User: How can a small helical binder cover a surface where exposed aromatic rings lie beside charged side chains, without burying a charge unpaired? The target is a YdhG-like domain-containing protein from Actinomycetes.

Target sequence: MPAPKVASVEEFFARLDDVQRPHVEALRALSLEAAEGTEIVEALKFNVPAYAAQTMVWTLQVFKNHCSVRFPVAFFVDRRDEAIAAGYDAIEGALKIRWDQEVPEAIVRRLLAERVDDYEAGHTAWSTPGQRTRPKT

Starting 63-residue minibinder: MSYISRRIERLERILEKTRNSTALDRAYDSLPYLHSQKNLTREERRRLERLIEELNKKSGEVD

Model: All structures and effects on binding here are computed predictions, not measurements. The target presents F46, F63 and W126 as nonpolar surfaces, along with the positive charges of R70 and K96 on its strands. The binder meets them with helices 2 and 3. Each mutant is compared with the template, meaning the best design so far.

User: What does Y28->L/N56->L do? Binder Y28, in helix 2, rests on target Q61, F63 and R70, while N56, in helix 3, hydrogen-bonds to the backbone of target F46 and touches N47.

Model: It is predicted to bind worse, so the template stays. The mutant cannot be placed reliably on the target. Losing a broad ring or a hydrogen-bonding amide could each explain the result.

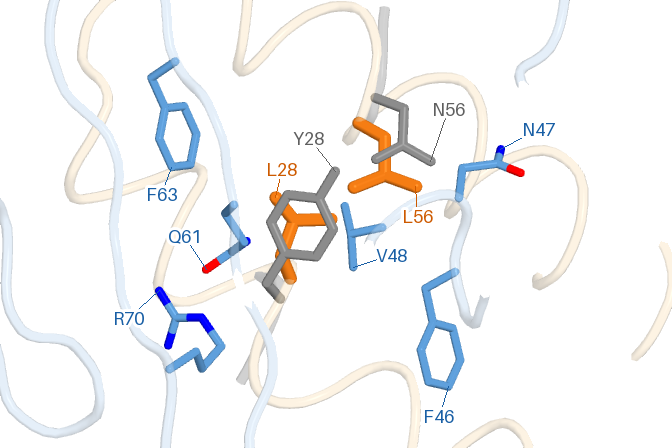
Y28->L/N56->L laid onto the template's pose, with old side chains gray, new ones orange, and target F46, N47, V48, Q61, F63 and R70 blue. In every panel, a dashed line is a polar contact in that particular model; the text follows the consensus of the predictions, so the two can differ.

User: And Y3->F/E61->A? Binder Y3, in helix 1, has no lasting contact, and E61, in helix 3, only grazes target K64.

Model: The pair is predicted to be harmless, but is not kept. Neither position gains a partner, which probably explains the indifference, although binder D63 stops leaning on target N65.

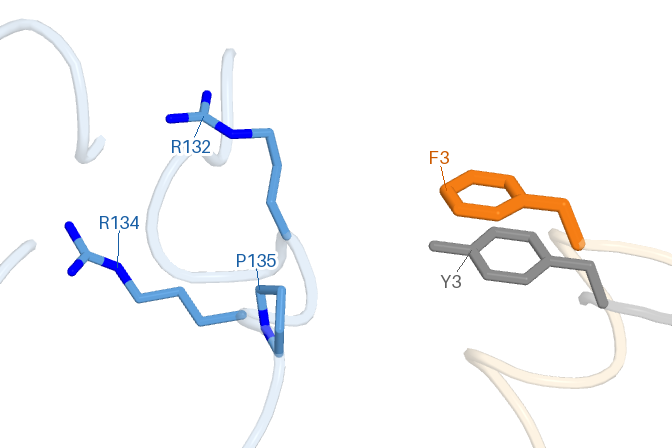
Y3->F with target R132, R134 and P135.

User: What about Y28->E/N39->S? This replaces the binder's ring on target Q61, F63 and R70, plus a loop residue with no stable contact.

Model: That is a predicted loss, with no dependable pose. Glutamate might in principle pair with target R70, but like leucine it may be a poor substitute for an aromatic face.

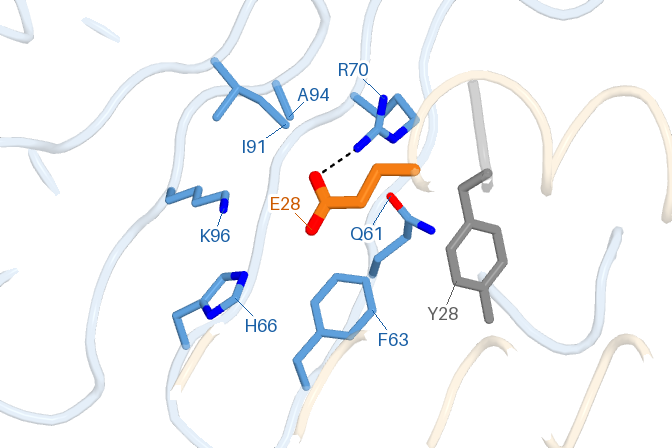
Y28->E with target residues including Q61, F63 and R70.

User: How does Y3->S/I4->W fare? Neither of these helix 1 residues consistently reaches the target.

Model: Predicted affinity is about unchanged, and the template stands. The mutant's placement is uncertain, so this is weak evidence that the positions tolerate change.

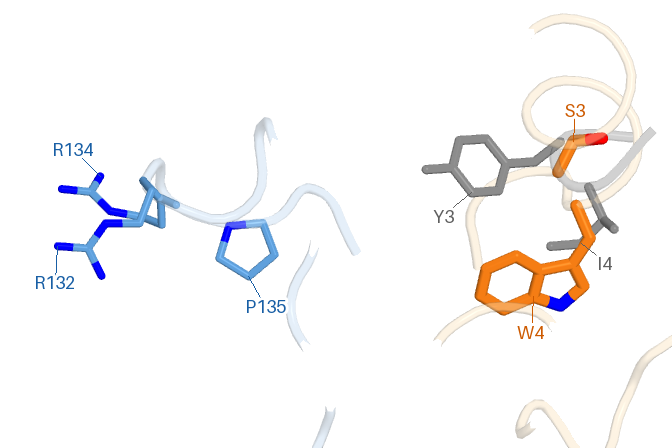
Y3->S/I4->W with target R132, R134 and P135.

User: What happens with R7->K/G60->Q? Binder R7, in helix 1, has no regular partner, and G60, in helix 3, brushes target K64.

Model: The modelled interface improves, and this becomes the template. K7 lies against target T128, and Q60 hydrogen-bonds to the backbone of target V62. Binder L31 also reaches target F46, while D63 leaves target N65. The new amide plausibly anchors the end of helix 3, though either mutation could contribute.

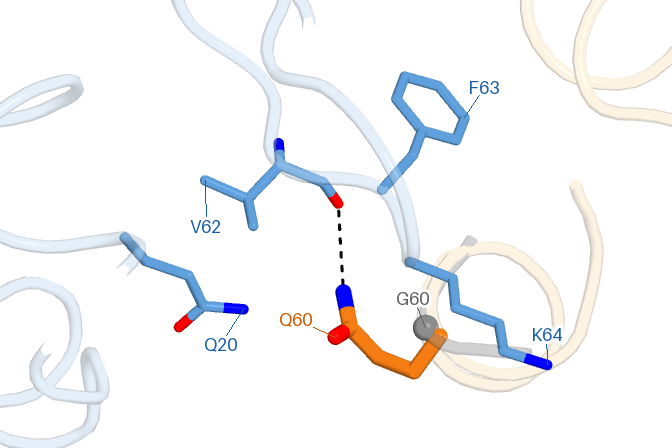
G60->Q with target Q20, V62, F63 and K64.

User: And I52->W/Q60->L? Binder I52, in helix 3, sits on target F46, and Q60 makes that backbone bond.

Model: Together they are predicted to be harmless, and neither is adopted. W52 still meets F46, but L60 only skims target V62, F63 and K64. Binder L31 and P32 come off F46, and R26 loses a salt bridge to target E92. The Q60 bond therefore seems dispensable, unless the larger ring compensates.

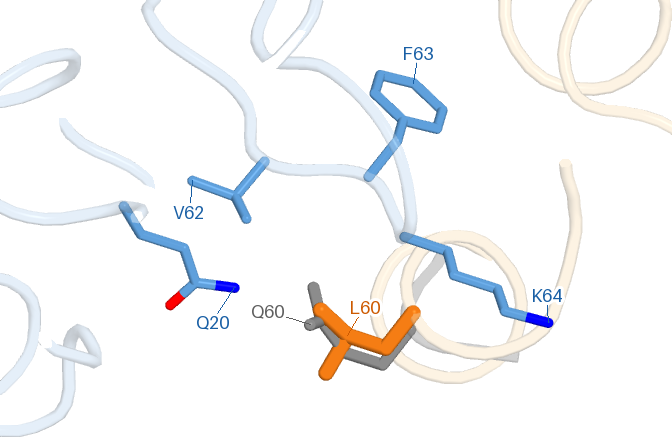
Q60->L with target Q20, V62, F63 and K64.

User: What of Y28->W/E61->K? The binder's tyrosine covers target Q61, F63 and R70, and its glutamate hardly reaches target K64.

Model: This is a predicted gain, and both mutations enter the template. W28 keeps the tyrosine's partners and adds target F46 and V48, although binder N56 loses touch with target N47. K61 remains marginal. The likelier cause is the larger indole spanning both target phenylalanines, which fits the predicted losses with leucine and glutamate.

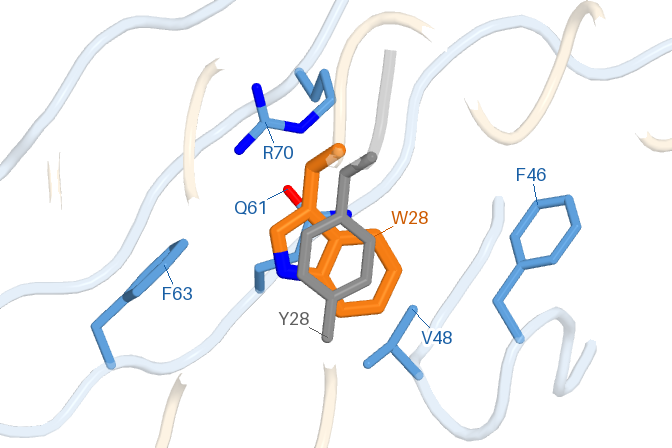
Y28->W with target F46, V48, Q61, F63 and R70.

User: How about S21->N/Y33->E, both in helix 2? S21 now lightly touches target F63 and H66, and Y33 rests on target T128 and Q131.

Model: The modelled interface deteriorates. N21 settles against H66, but E33 merely grazes target W126. Binder D25 loses its hydrogen bond to target S68, and P32 parts from target M56. Removing the ring may loosen the seating of helix 2, though N21 could also disturb it.

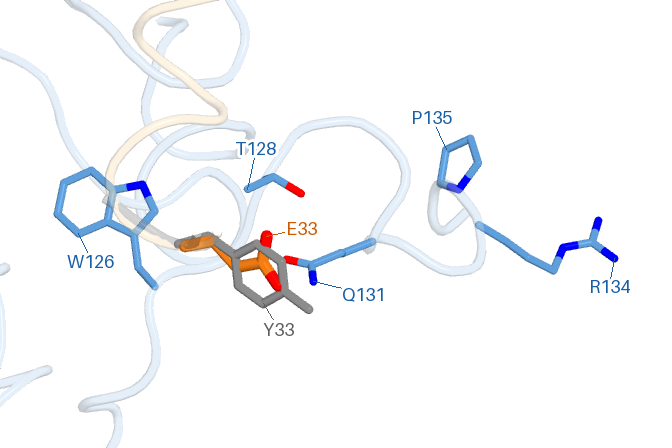
Y33->E with target W126, T128, Q131, R134 and P135.

User: And Y33->R/N39->H? That changes the same tyrosine on target T128 and Q131, along with the binder's unengaged loop residue.

Model: It is predicted to bind far worse. R33 makes only glancing contact with target W126, T128 and Q131, and H39 finds no partner. Binder D25 loses its hydrogen bonds to target H66 and S68 and its packing against K96. Since both charges accompany losses, position 33 may prefer an uncharged packing surface.

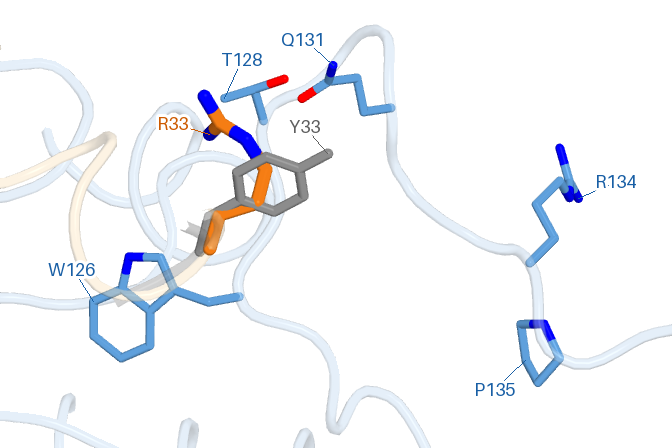
Y33->R with target W126, T128, Q131, R134 and P135.

User: What does Y3->R/I52->M give? In this template, Y3 just reaches target Q131, and I52 lies on target F46.

Model: Predicted affinity is much lower. R3 has no stable contact, while M52 stays on F46. Binder E53 and N56 gain contacts around target N47 and V48, but L31 and P32 leave F46, and D25 loses its bond to target S68. Helix 3 may be engaging at the expense of helix 2.

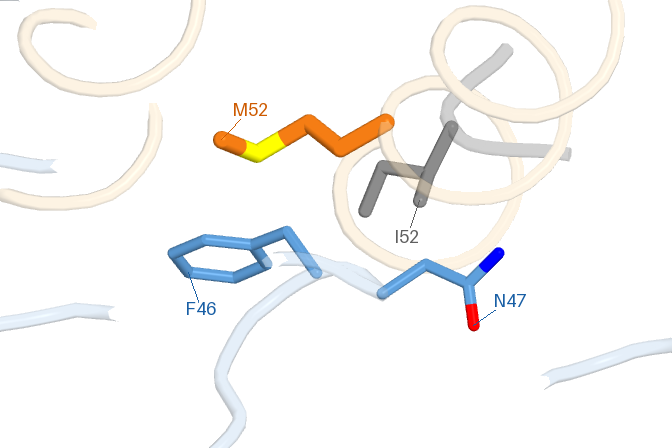
I52->M with target F46 and N47.

User: What about N56->M/V62->I/D63->P? Binder N56 bonds to the backbone of target F46. In the binder's tail, V62 brushes target K64 and D63 forms a salt bridge with it.

Model: The set is predicted to be harmful. The methionine lies against target N47 and V48, I62 and P63 make only faint contact, and binder L31 comes off F46. The added nonpolar contact probably fails to repay the lost hydrogen bond and salt bridge.

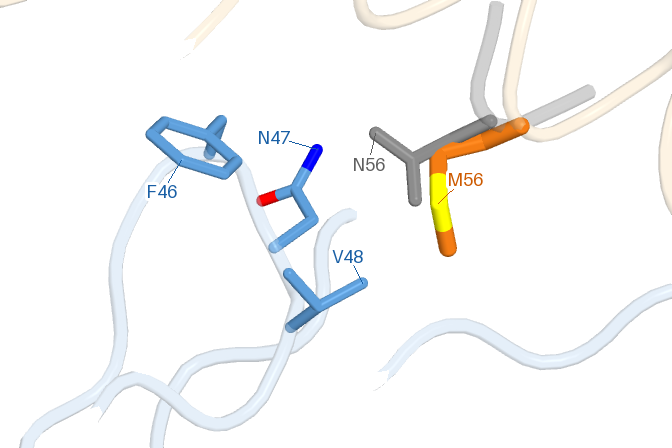
N56->M with target F46, N47 and V48.

User: And D25->E/P32->I/S59->N? In helix 2, D25 pairs with target R70 and K96, hydrogen-bonds to H66 and S68, and touches F63 and I91, while P32 covers target F46, M56 and W126. In helix 3, S59 meets target F63 and bonds backbone to backbone with K64.

Model: This mutant is predicted to bind better and becomes the template. The new residues keep those partners, though E25 packs against K96 without the salt bridge. Binder S21 now hydrogen-bonds to K96, L24 meets target F63, and D29 meets target V73. In exchange, W28 leaves target V48, L31 leaves F46, and D29 loses a backbone bond to W126. Glutamate's longer reach and the removal of a helical proline may seat helix 2 better, but their effects are not separated.

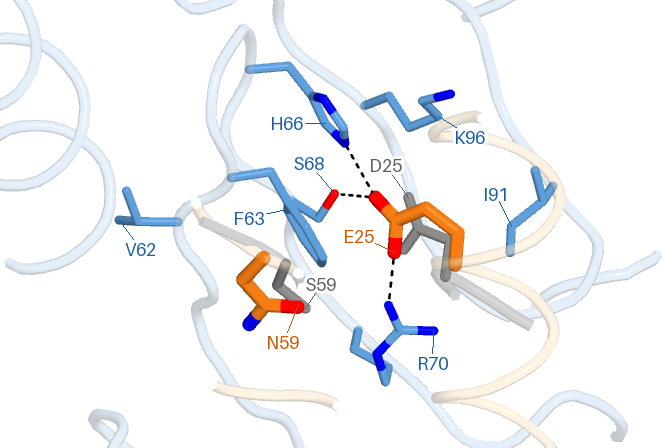
D25->E/S59->N with target residues including F63, H66, S68, R70 and K96.

User: How does I32->E/Y33->H/K38->W do? Binder I32 covers target F46, M56 and W126, Y33 now touches target S127, and loop residue K38 skims target K136.

Model: It brings a large predicted loss, and no trustworthy pose emerges. Pushing a carboxylate into the nonpolar patch is a likely cost, though the other mutations may add to it.

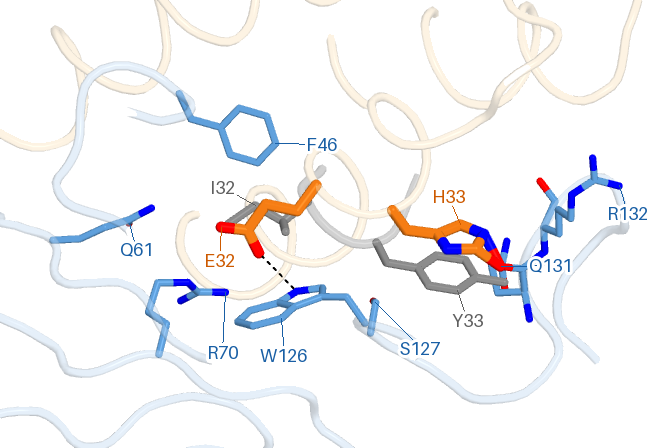
I32->E/Y33->H with target residues including F46, W126 and S127.

User: What about E25->D/Q60->S/K61->E? Binder E25 bonds to target H66, S68 and R70, Q60 bonds to the backbone of target V62, and K61 grazes target K64.

Model: The modelled interface deteriorates sharply, and the binder shifts. D25 retains target R70 and I91 but loses F63, H66, S68 and K96. S60 lacks the backbone bond, and E61 has no lasting contact. Binder D29 moves from target E92 and G93 to T128, and E53 loses its salt bridge to target K5. Aspartate served in earlier templates, so its shorter reach may matter only in this changed setting.

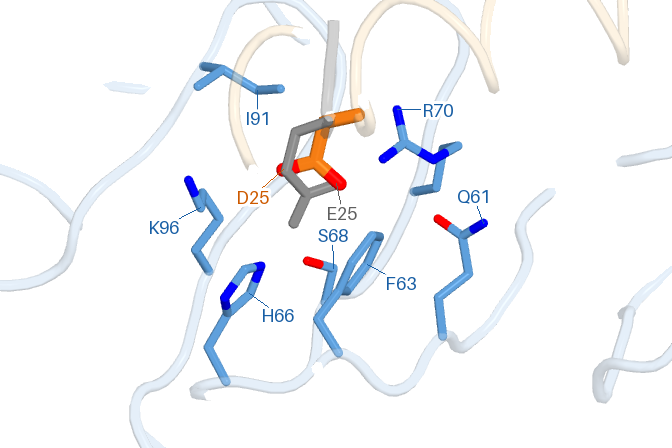
E25->D with target residues including H66, S68, R70 and I91.

User: And E25->Y/Y33->V? The binder's glutamate makes that polar network, including a salt bridge to target R70, and Y33 rests on target S127.

Model: Predicted affinity is lower. Y25 keeps the hydrogen bonds and adds target A94, but cannot form the salt bridge. V33 and binder D29 both contact target W126 and T128, while W28 leaves target F63 and R70, and R26 loses target E92. The missing charge, or a bulky ring displacing W28, could be responsible.

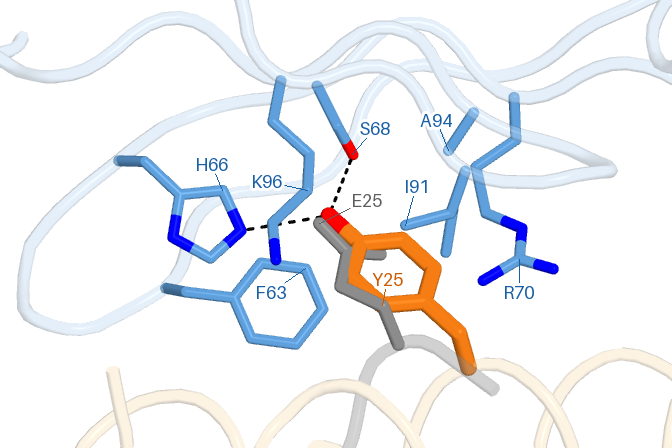
E25->Y with target residues including F63, R70, A94 and K96.

User: What does N20->T/K61->E do? Binder N20, in the loop before helix 2, has no steady partner, and K61 lightly touches target K64.

Model: The pair is predicted to be helpful and is carried forward. T20 still has no partner and E61 only grazes K64, so the contacts do not explain the gain.

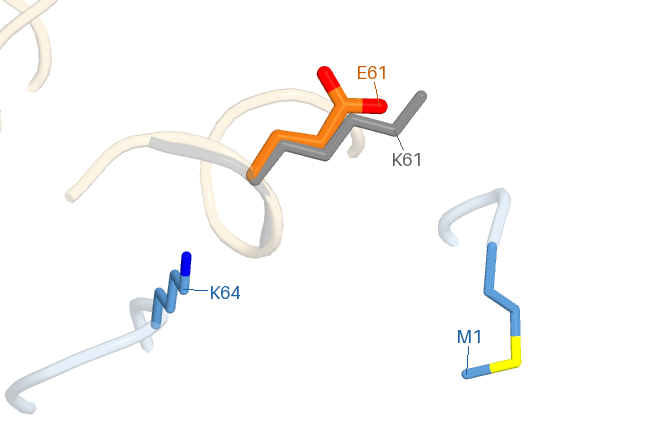
K61->E with target M1 and K64.

User: Which design comes out best overall?

Model: The template carrying R7->K/N20->T/D25->E/Y28->W/P32->I/S59->N/G60->Q, with position 61 back at its original glutamate. It is predicted to bind far better than the start, with a confidently modelled interface.

Final sequence: MSYISRKIERLERILEKTRTSTALERAWDSLIYLHSQKNLTREERRRLERLIEELNKKNQEVD

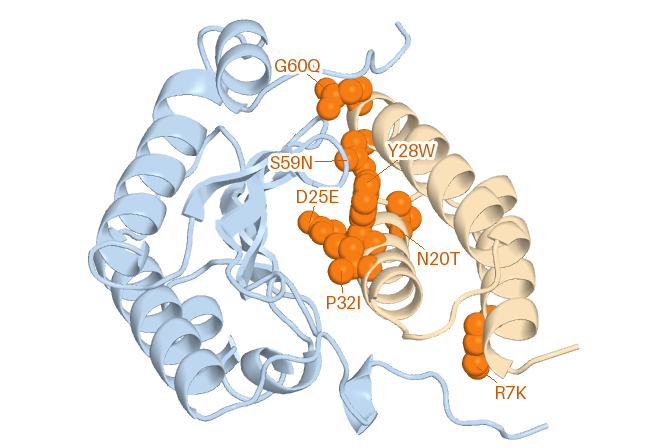
The final complex, with the target pale blue, the binder pale orange, and side chains that differ from the start as orange spheres.

User: So what does this target want from a binder?

Model: The mutations come in groups, so individual preferences are inferences. The predictions favor a helix 2 that combines polar anchoring with nonpolar cover. That means glutamate at binder position 25 for target H66, S68 and R70, a large aromatic at 28 spanning target F46 and F63, and a nonpolar residue such as isoleucine at 32 against target F46, M56 and W126. Tyrosine at 33 packs alongside, while binder S21 and R26 pair with target K96 and E92.

On helix 3, they favor isoleucine at 52 over target F46 and an amide at 56 that bonds to its backbone, supported by bonds to the target's backbone from 59 and, less critically, 60. They argue against leucine or glutamate at 28, charges at 32 or 33, nonpolar replacements at 56, and possibly methionine at 52. Once the binder is seated around E25, they also disfavor shortening that side chain or trading its charge for bulk.